# Fitting a nanobody to a greasy, charged helical surface

How do you cover exposed hydrocarbon when charges sit right beside it? Burying a nonpolar side chain is favorable, but taking water from a charged one is costly unless a partner replaces it. Our target, a STAS/SEC14 domain-containing protein from Nostocales, poses this problem across a mostly helical site.

The target sequence: MYKVEAQVDTKQLLQAVEQMPQPDFETFVIQVLKLRAQRQVQSLSLSESELILKIKQSIPDDIQQQFNELIEKQRSMALTDAEHARLIQLTDQIEDLDAKRIEYLAQLAQLKQKSLVEVMQDLSIHPPACV

The starting nanobody: QVQLVETGGGLVQAGGSLRLSCAASGSTDTLFSMGWFRQAPGKEREFVATIRWRSGYSYYADSVKGRFTISRDNGKNMVYLQMHSLKPEDTAIYYCAAALRPAWTGDDEYDYWGQGTQVTVSS

Folding the sequences together gives this model.
């Protein structure tokens, strides 16, 4: 059983927040987003094992290989126009998968009370190596 | 190629605030991550903050959490570091960095670097 003591209603809180100098307001917003993420992890029914499964879903090997090859060509300034367009498509696909993986990693990090990097190390998930 | 130029550094009293800006130019359409690193005299360069370019997801070093905010403006190819509650130990050259791949806290994960901007926090 939880007892919550709240002495200020939401309207009063919003009025105080509206008066914050812009830098303090931006900091406050980040803290509220962190609190919301904590509450969403608690309200989601995904188990640790379900989160691990979703995190371990990998980028398809052929997409990863094409991306790595084109990144190396971009670094050496060897891309054709067609390859540049393909790299943009692959980047968009990988960004979508990365965003989903980060969401699940953040939920798992919150559940285990670890940093996101610590959880990635625990799961042996690393970004691609630099050149 | 991507070029990065930092601005906004300077001298500030402890407890004060600064906002650093980083302008990205060149082949920016495939950038994946942007970040800030810093190097104090006699120390190794250390991670400060990173942001995913498209999603806006951000991650911070423990030493700056709650005081610093990284943000970006994709339309202007800008990344920012808003610093509050500055301490003398925040004194360093601050570097903007960009990566073509998912990057986190390792400086070897970033492909392009700016020349840096000095931040000095007086006691």
């Amino acid at each position: 059983m939880y007892k919550v003591e709240a002495q200020v209603d939401t309207k009063q809180l919003l009025q105080a927040v509206e008066q914050m100098p812009q830098p303090d307001f931006e900091t406050f917003v980040i803290q509220v987003l962190k609190l919301r993420a904590q509450r969403q992890v608690q309200s989601l029914s995904l188990s640790e094992s379900e989160l691990i499964l979703k995190i371990k879903q990998s980028i398809p090997d052929d997409i990863q290989q094409q991306f790595n090859e084109l990144i190396e060509k971009q670094r050496s300034m060897a891309l054709t126009d067609a390859e540049h367009a393909r790299l943009i498509q692959l980047t968009d696909q990988i960004e979508d998968l990365d965003a989903k993986r980060i969401e699940y990693l953040a939920q798992l990090a919150q559940l285990k009370q670890k940093s996101l990097v610590e959880v990635m190390q625990d799961l042996s998930i690393h970004p691609p190596a630099c050149v | 190629q991507v070029q990065l130029v930092e601005t906004g550094g300077g001298l500030v009293q402890a407890g004060g605030s600064l906002r650093l800006s980083c302008a990205a130019s060149g082949s920016t359409d495939t950038l994946f991550s942007m970040g800030w690193f810093r190097q104090a005299p006699g120390k190794e360069r250390e991670f400060v903050a990173t942001i995913r370019w498209r999603s806006g997801y951000s991650y911070y070093a423990d030493s700056v959490k709650g005081r610093f905010t990284i943000s970006r403006d994709n339309g202007k190819n800008m990344v920012y570091l808003q610093m509050h509650s500055l301490k003398p130990e925040d004194t360093a050259i601050y570097y903007c960095a960009a990566a073509l791949r998912p990057a986190w806290t390792g400086d070897d994960e970033y492909d392009y670097w700016g020349q840096g901007t000095q931040v000095t926090v007086s006691s």

Every structure here is computed, and every effect on binding is judged by a model rather than measured. Numbering is sequential along each chain, with no antibody scheme.

At the start, the binder's CDR1 lies along target Q74 and H84 through D98. CDR2 meets acidic residues and the nonpolar I102, L116 and V117, while CDR3 reaches I71, R75 and M120. All swaps are in the binder, and each variant is built on the running best.

## 1. L31->I and W104->L

With L31->I in CDR1 and W104->L in CDR3, predicted affinity is essentially unchanged. Either residue at 31 only grazes target E95. Leucine at 104 keeps target L116 and M120 but loses I102 and P127, so the full reach of tryptophan seems dispensable here. We keep the starting design.

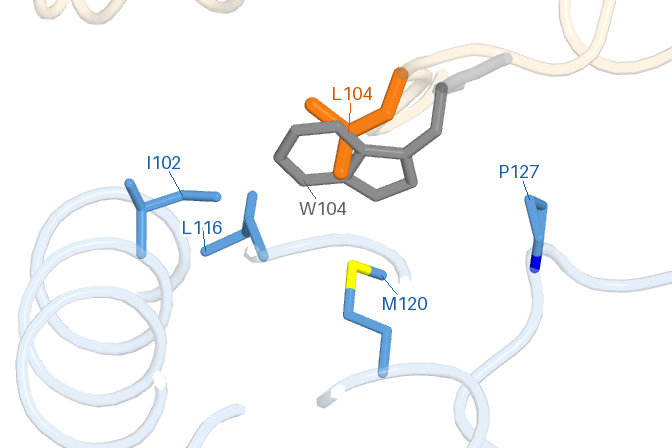
W104->L near target I102, L116, M120 and P127, with the old side chain gray, the new one orange and target residues blue. The close-ups each come from a single predicted structure, whose polar contacts are dashed; the text counts only contacts that most of the models share.

## 2. S27->Y and R101->Y

Pairing S27->Y in CDR1 with R101->Y in CDR3 improves the modelled interface. Arginine 101 forms a salt bridge with target E72 but sits near the like charge of R75. Tyrosine gives up the bridge and rests against target F67 as well as I71, plausibly easing repulsion while covering hydrocarbon. Y27 makes only glancing contact, though its share is unknown. This becomes the running best.

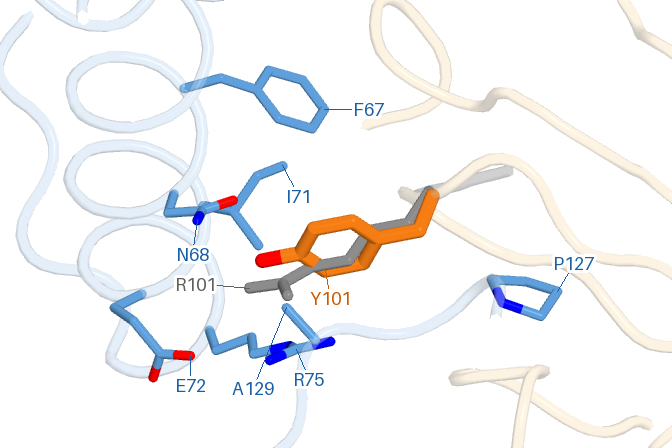
R101->Y among target F67, I71, E72 and R75.

## 3. T30->S and Y57->R

T30->S in CDR1 plus Y57->R in CDR2 gives a far poorer predicted binder, which the model cannot place reliably. In the running best, T30 hydrogen-bonds to target Q74 and leans on L87 and I88, while Y57 covers I102. Losing a methyl group or putting charge on a nonpolar patch could each be responsible. We keep neither.

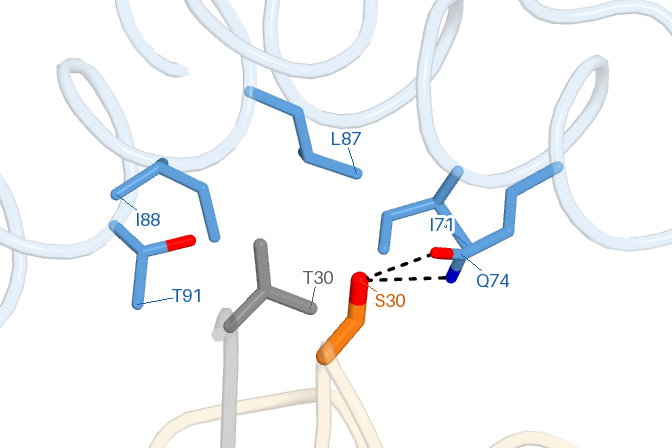
T30->S with target Q74, L87 and I88.

## 4. Y27->L and F32->M

Predicted affinity rises with Y27->L and F32->M, both in CDR1. Position 27 still just brushes the target. Methionine 32 retains target T91, I94 and E95 and trades acidic D98 for F67, so a flexible chain may fit better here than a rigid ring. Binder D29 also regains a hydrogen bond to target H84, and R54 a salt bridge to E95. Both swaps carry forward.

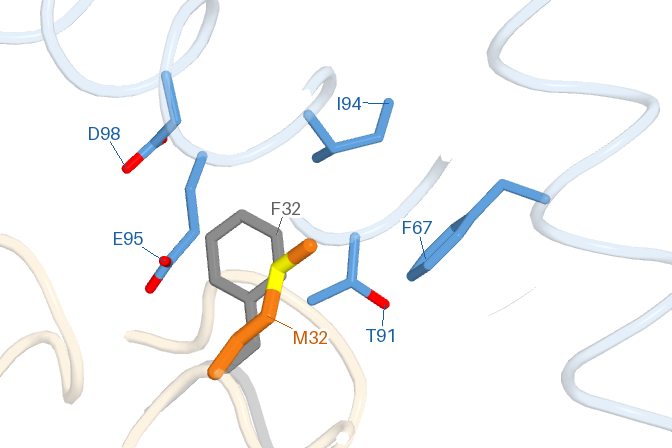
F32->M amid target F67, T91, I94, E95 and D98.

## 5. R54->N and E109->L

The modelled interface deteriorates sharply under R54->N in CDR2 and E109->L in CDR3, leaving no dependable pose. Neutral asparagine cannot replace arginine's salt bridges to target D92 and E95. That is a likely cause, although E109, which lies against target P127, changes too. The running best stands.

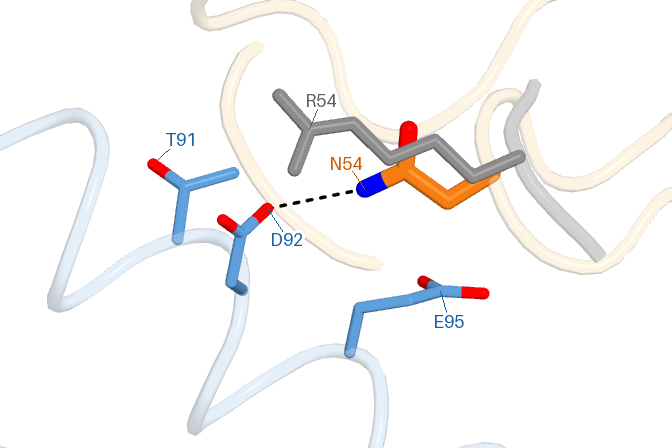
R54->N beside target T91, D92 and E95.

## 6. T30->S and Y101->R

Combining T30->S with Y101->R underperforms in silico. The binder shifts, and serine 30 leaves target Q74, L87 and I88 for F67 and T91. Arginine 101 abandons target F67, N68 and I71 for the backbone of P128 and for C130, while binder D111 loses its salt bridge to target R75. Both original side chains may help hold the pose, and both stay.

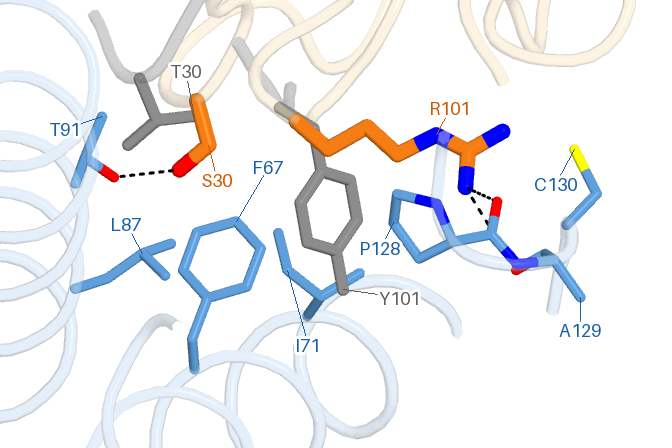
Y101->R and T30->S with target F67, I71, L87, T91, P128 and C130.

## 7. R52->Q and P102->D

R52->Q in CDR2 and P102->D in CDR3 send predicted affinity steeply down, with no convincing placement. In the running best, binder R52 pairs with target D98, and P102 sits against I94 and D98. The swaps remove a positive partner for that aspartate and add a negative neighbor, which probably creates repulsion. We drop both.

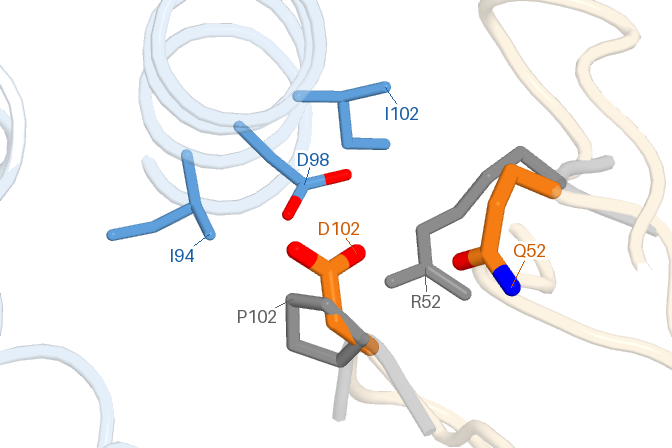
P102->D and R52->Q, laid onto the earlier pose, near target I94, D98 and I102.

## 8. Y57->Q and P102->L

The variant carrying Y57->Q and P102->L is a poorer predicted binder. Glutamine 57 loses hold of target I102. Leucine 102 keeps proline's contacts and adds target P128, but its neighbor Y101 lets go of target N68. The missing ring or a loop no longer restrained by proline could explain this. Neither swap is retained.

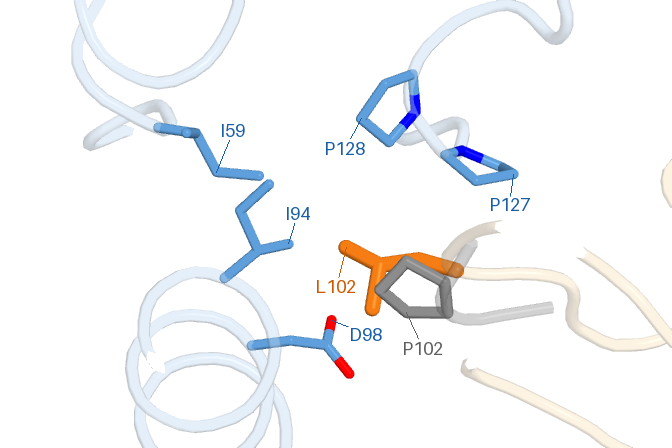
P102->L next to target I94, D98 and P128.

## 9. R52->K and Y59->N

With R52->K and Y59->N, both in CDR2, the design underperforms badly in silico and finds no trustworthy pose. Lysine preserves the charge, but may not reproduce how arginine's flat, forked tip meets target D98. Asparagine removes the ring that covers target V117. We cannot separate these effects, and the running best holds.

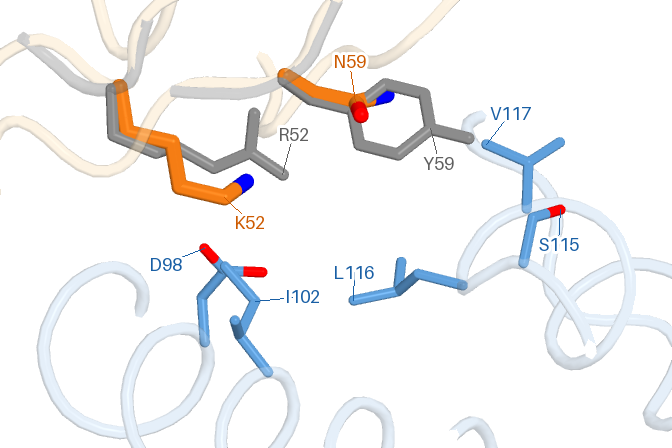
R52->K and Y59->N, laid onto the earlier pose, with target D98, I102, L116 and V117.

## 10. L27->Y and R54->K

L27->Y together with R54->K makes a better predicted binder. Tyrosine now settles against target Q74, L79 and H84. Lysine 54 keeps the salt bridge to target D92, reaches D96 and forms a backbone hydrogen bond with E95, whose charge is now met by binder framework residue K76. Fuller packing and better charge pairing may both contribute. This is the new running best.

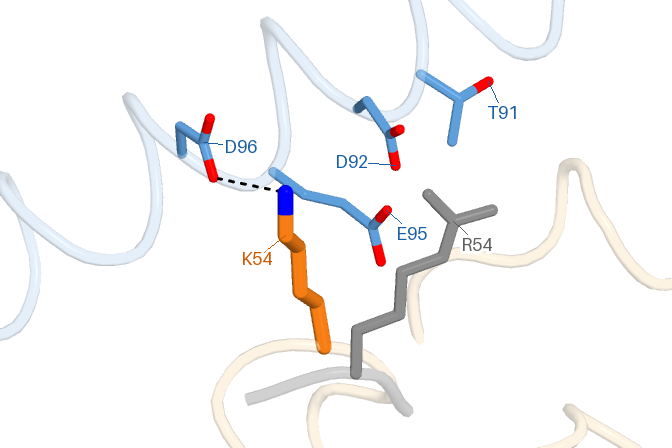
R54->K among target D92, E95 and D96.

## 11. T28->R and L100->V

Predicted affinity holds about level after T28->R in CDR1 and L100->V in CDR3. Neither residue at 28 engages the target consistently, and valine touches target I71 as leucine does, suggesting that a smaller aliphatic group suffices. Binder Y101 moves its hydrogen bond from target N68 to Q64. The running best is unchanged.

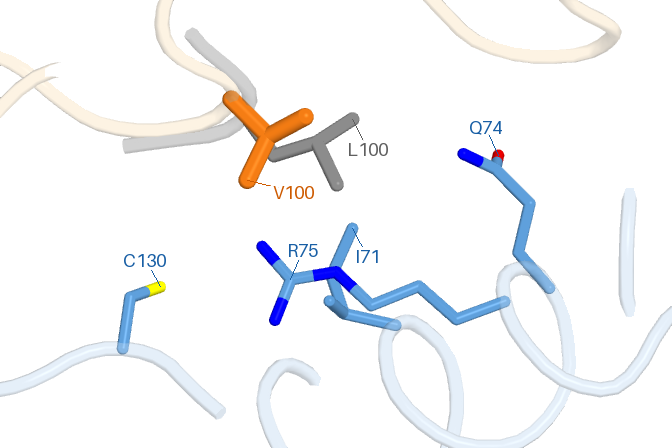
L100->V near target I71, Q74 and R75.

## 12. Y59->F and Y112->R

Under Y59->F and the CDR3 swap Y112->R, the modelled interface deteriorates greatly. The pose shifts: phenylalanine 59 lands on target I102 and L116 instead of V117, and binder Y57 loses L116. Arginine 112 gives up tyrosine's faint touch on target Q74. These contacts do not establish which swap moves the binder. We discard both.

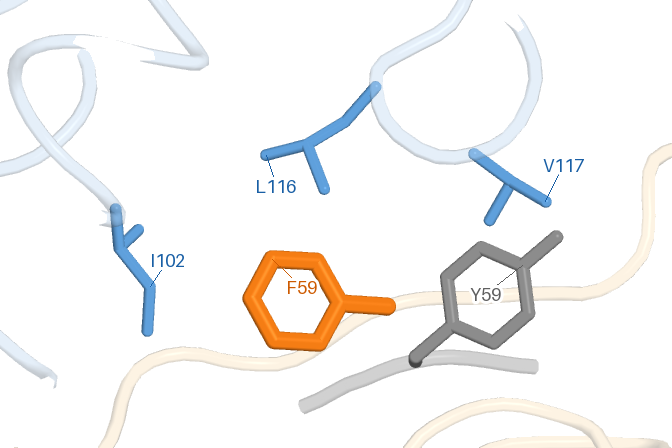
Y59->F with target I102, L116 and V117.

## 13. T28->R and S58->T

T28->R returns alongside S58->T in CDR2, and predicted affinity falls. Neither position has a lasting target contact before or after, so contacts offer no explanation. Since R28 was tolerated in variant 11, an effect of threonine on loop shape is a tentative guess. Neither swap is kept.

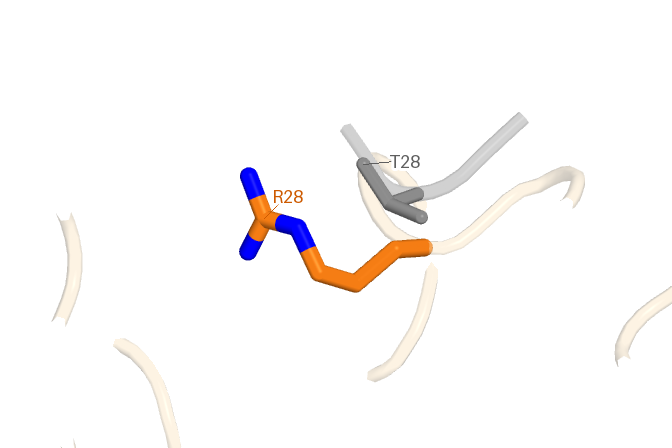
T28->R, with no target residue close enough to be drawn.

## 14. D29->F and K54->R

A much poorer predicted binder results from D29->F in CDR1 and K54->R. Phenylalanine extends from target I88 onto H84 and L87, but the pose shifts. Binder T30 loses its hydrogen bond to target Q74, and K76 its bridge to E95. Arginine 54 resumes the pairing it had in earlier running bests, so the bulky ring may be the larger disturbance. We stay with D29 and K54.

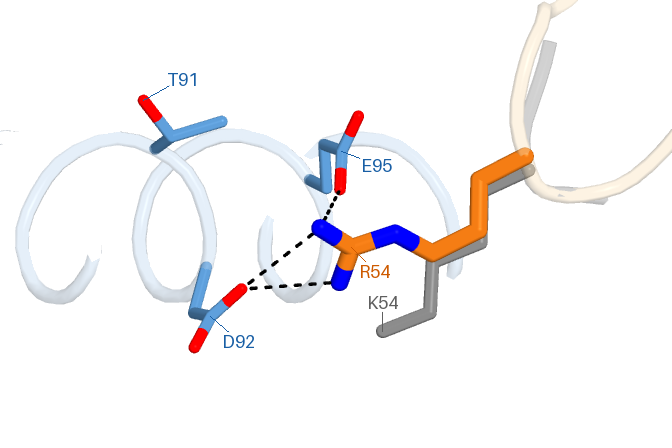
K54->R near target D92 and E95, with the old binder laid onto the new pose.

## 15. Y59->P and Y101->E

Y59->P with Y101->E performs about the same in silico. Proline loses target V117. Glutamate 101 still lies against target F67 and I71, and exchanges the hydrogen bond to N68 for a salt bridge to R75. Either Y59 is dispensable or gains elsewhere offset its loss. The running best remains.

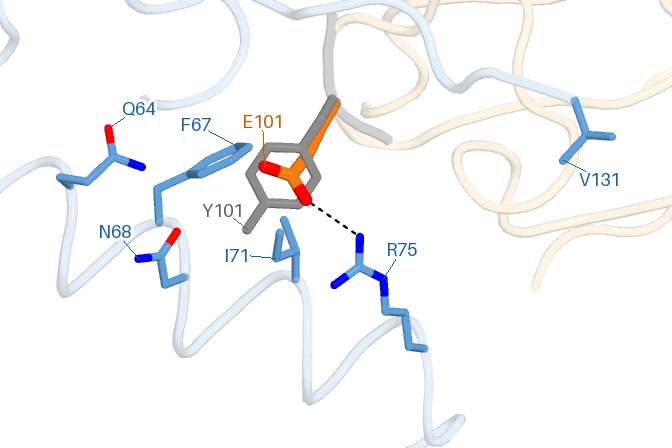
Y101->E among target F67, N68, I71 and R75.

## What this target wants

The best design overall is variant 10, which differs from the start by S27->Y, F32->M, R54->K and R101->Y. It is a far better predicted binder, though the model is only moderately confident of its interface.

The final sequence: QVQLVETGGGLVQAGGSLRLSCAASGYTDTLMSMGWFRQAPGKEREFVATIRWKSGYSYYADSVKGRFTISRDNGKNMVYLQMHSLKPEDTAIYYCAAALYPAWTGDDEYDYWGQGTQVTVSS

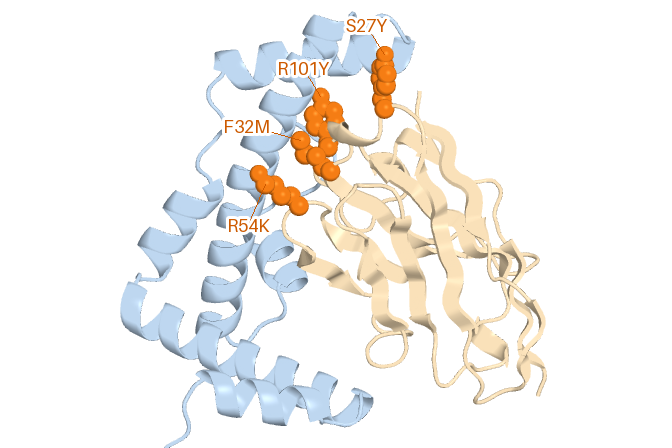
The final complex, with the target pale blue, the binder pale orange and side chains that differ from the start as orange spheres.

Because the swaps come in pairs, single-position lessons are inferences. The predictions favor positive charge facing the acidic stretch: binder R52 at target D98, and K54, supported by K76, at target D92, E95 and D96. Target R75 is paired with binder D111.

They also favor covering the nonpolar patches. Binder M32 and Y101 share target F67, T30 rests on L87 and I88 while bonding to Q74, and Y57 and W104 cover I102 and L116. Position 101 appears to want packing on target F67 and I71 without positive charge, which tyrosine or glutamate supplies. Leucine seems adequate at 104 and valine at 100, while tyrosine and leucine both appear in improved designs at 27.

The predictions argue against neutral residues at binder positions 52 and 54, serine at 30, replacing the ring at 57, bulk at 29 and an acid at 102. Even conservative swaps deserve caution, and added contacts may count for little if the whole binder shifts to make them.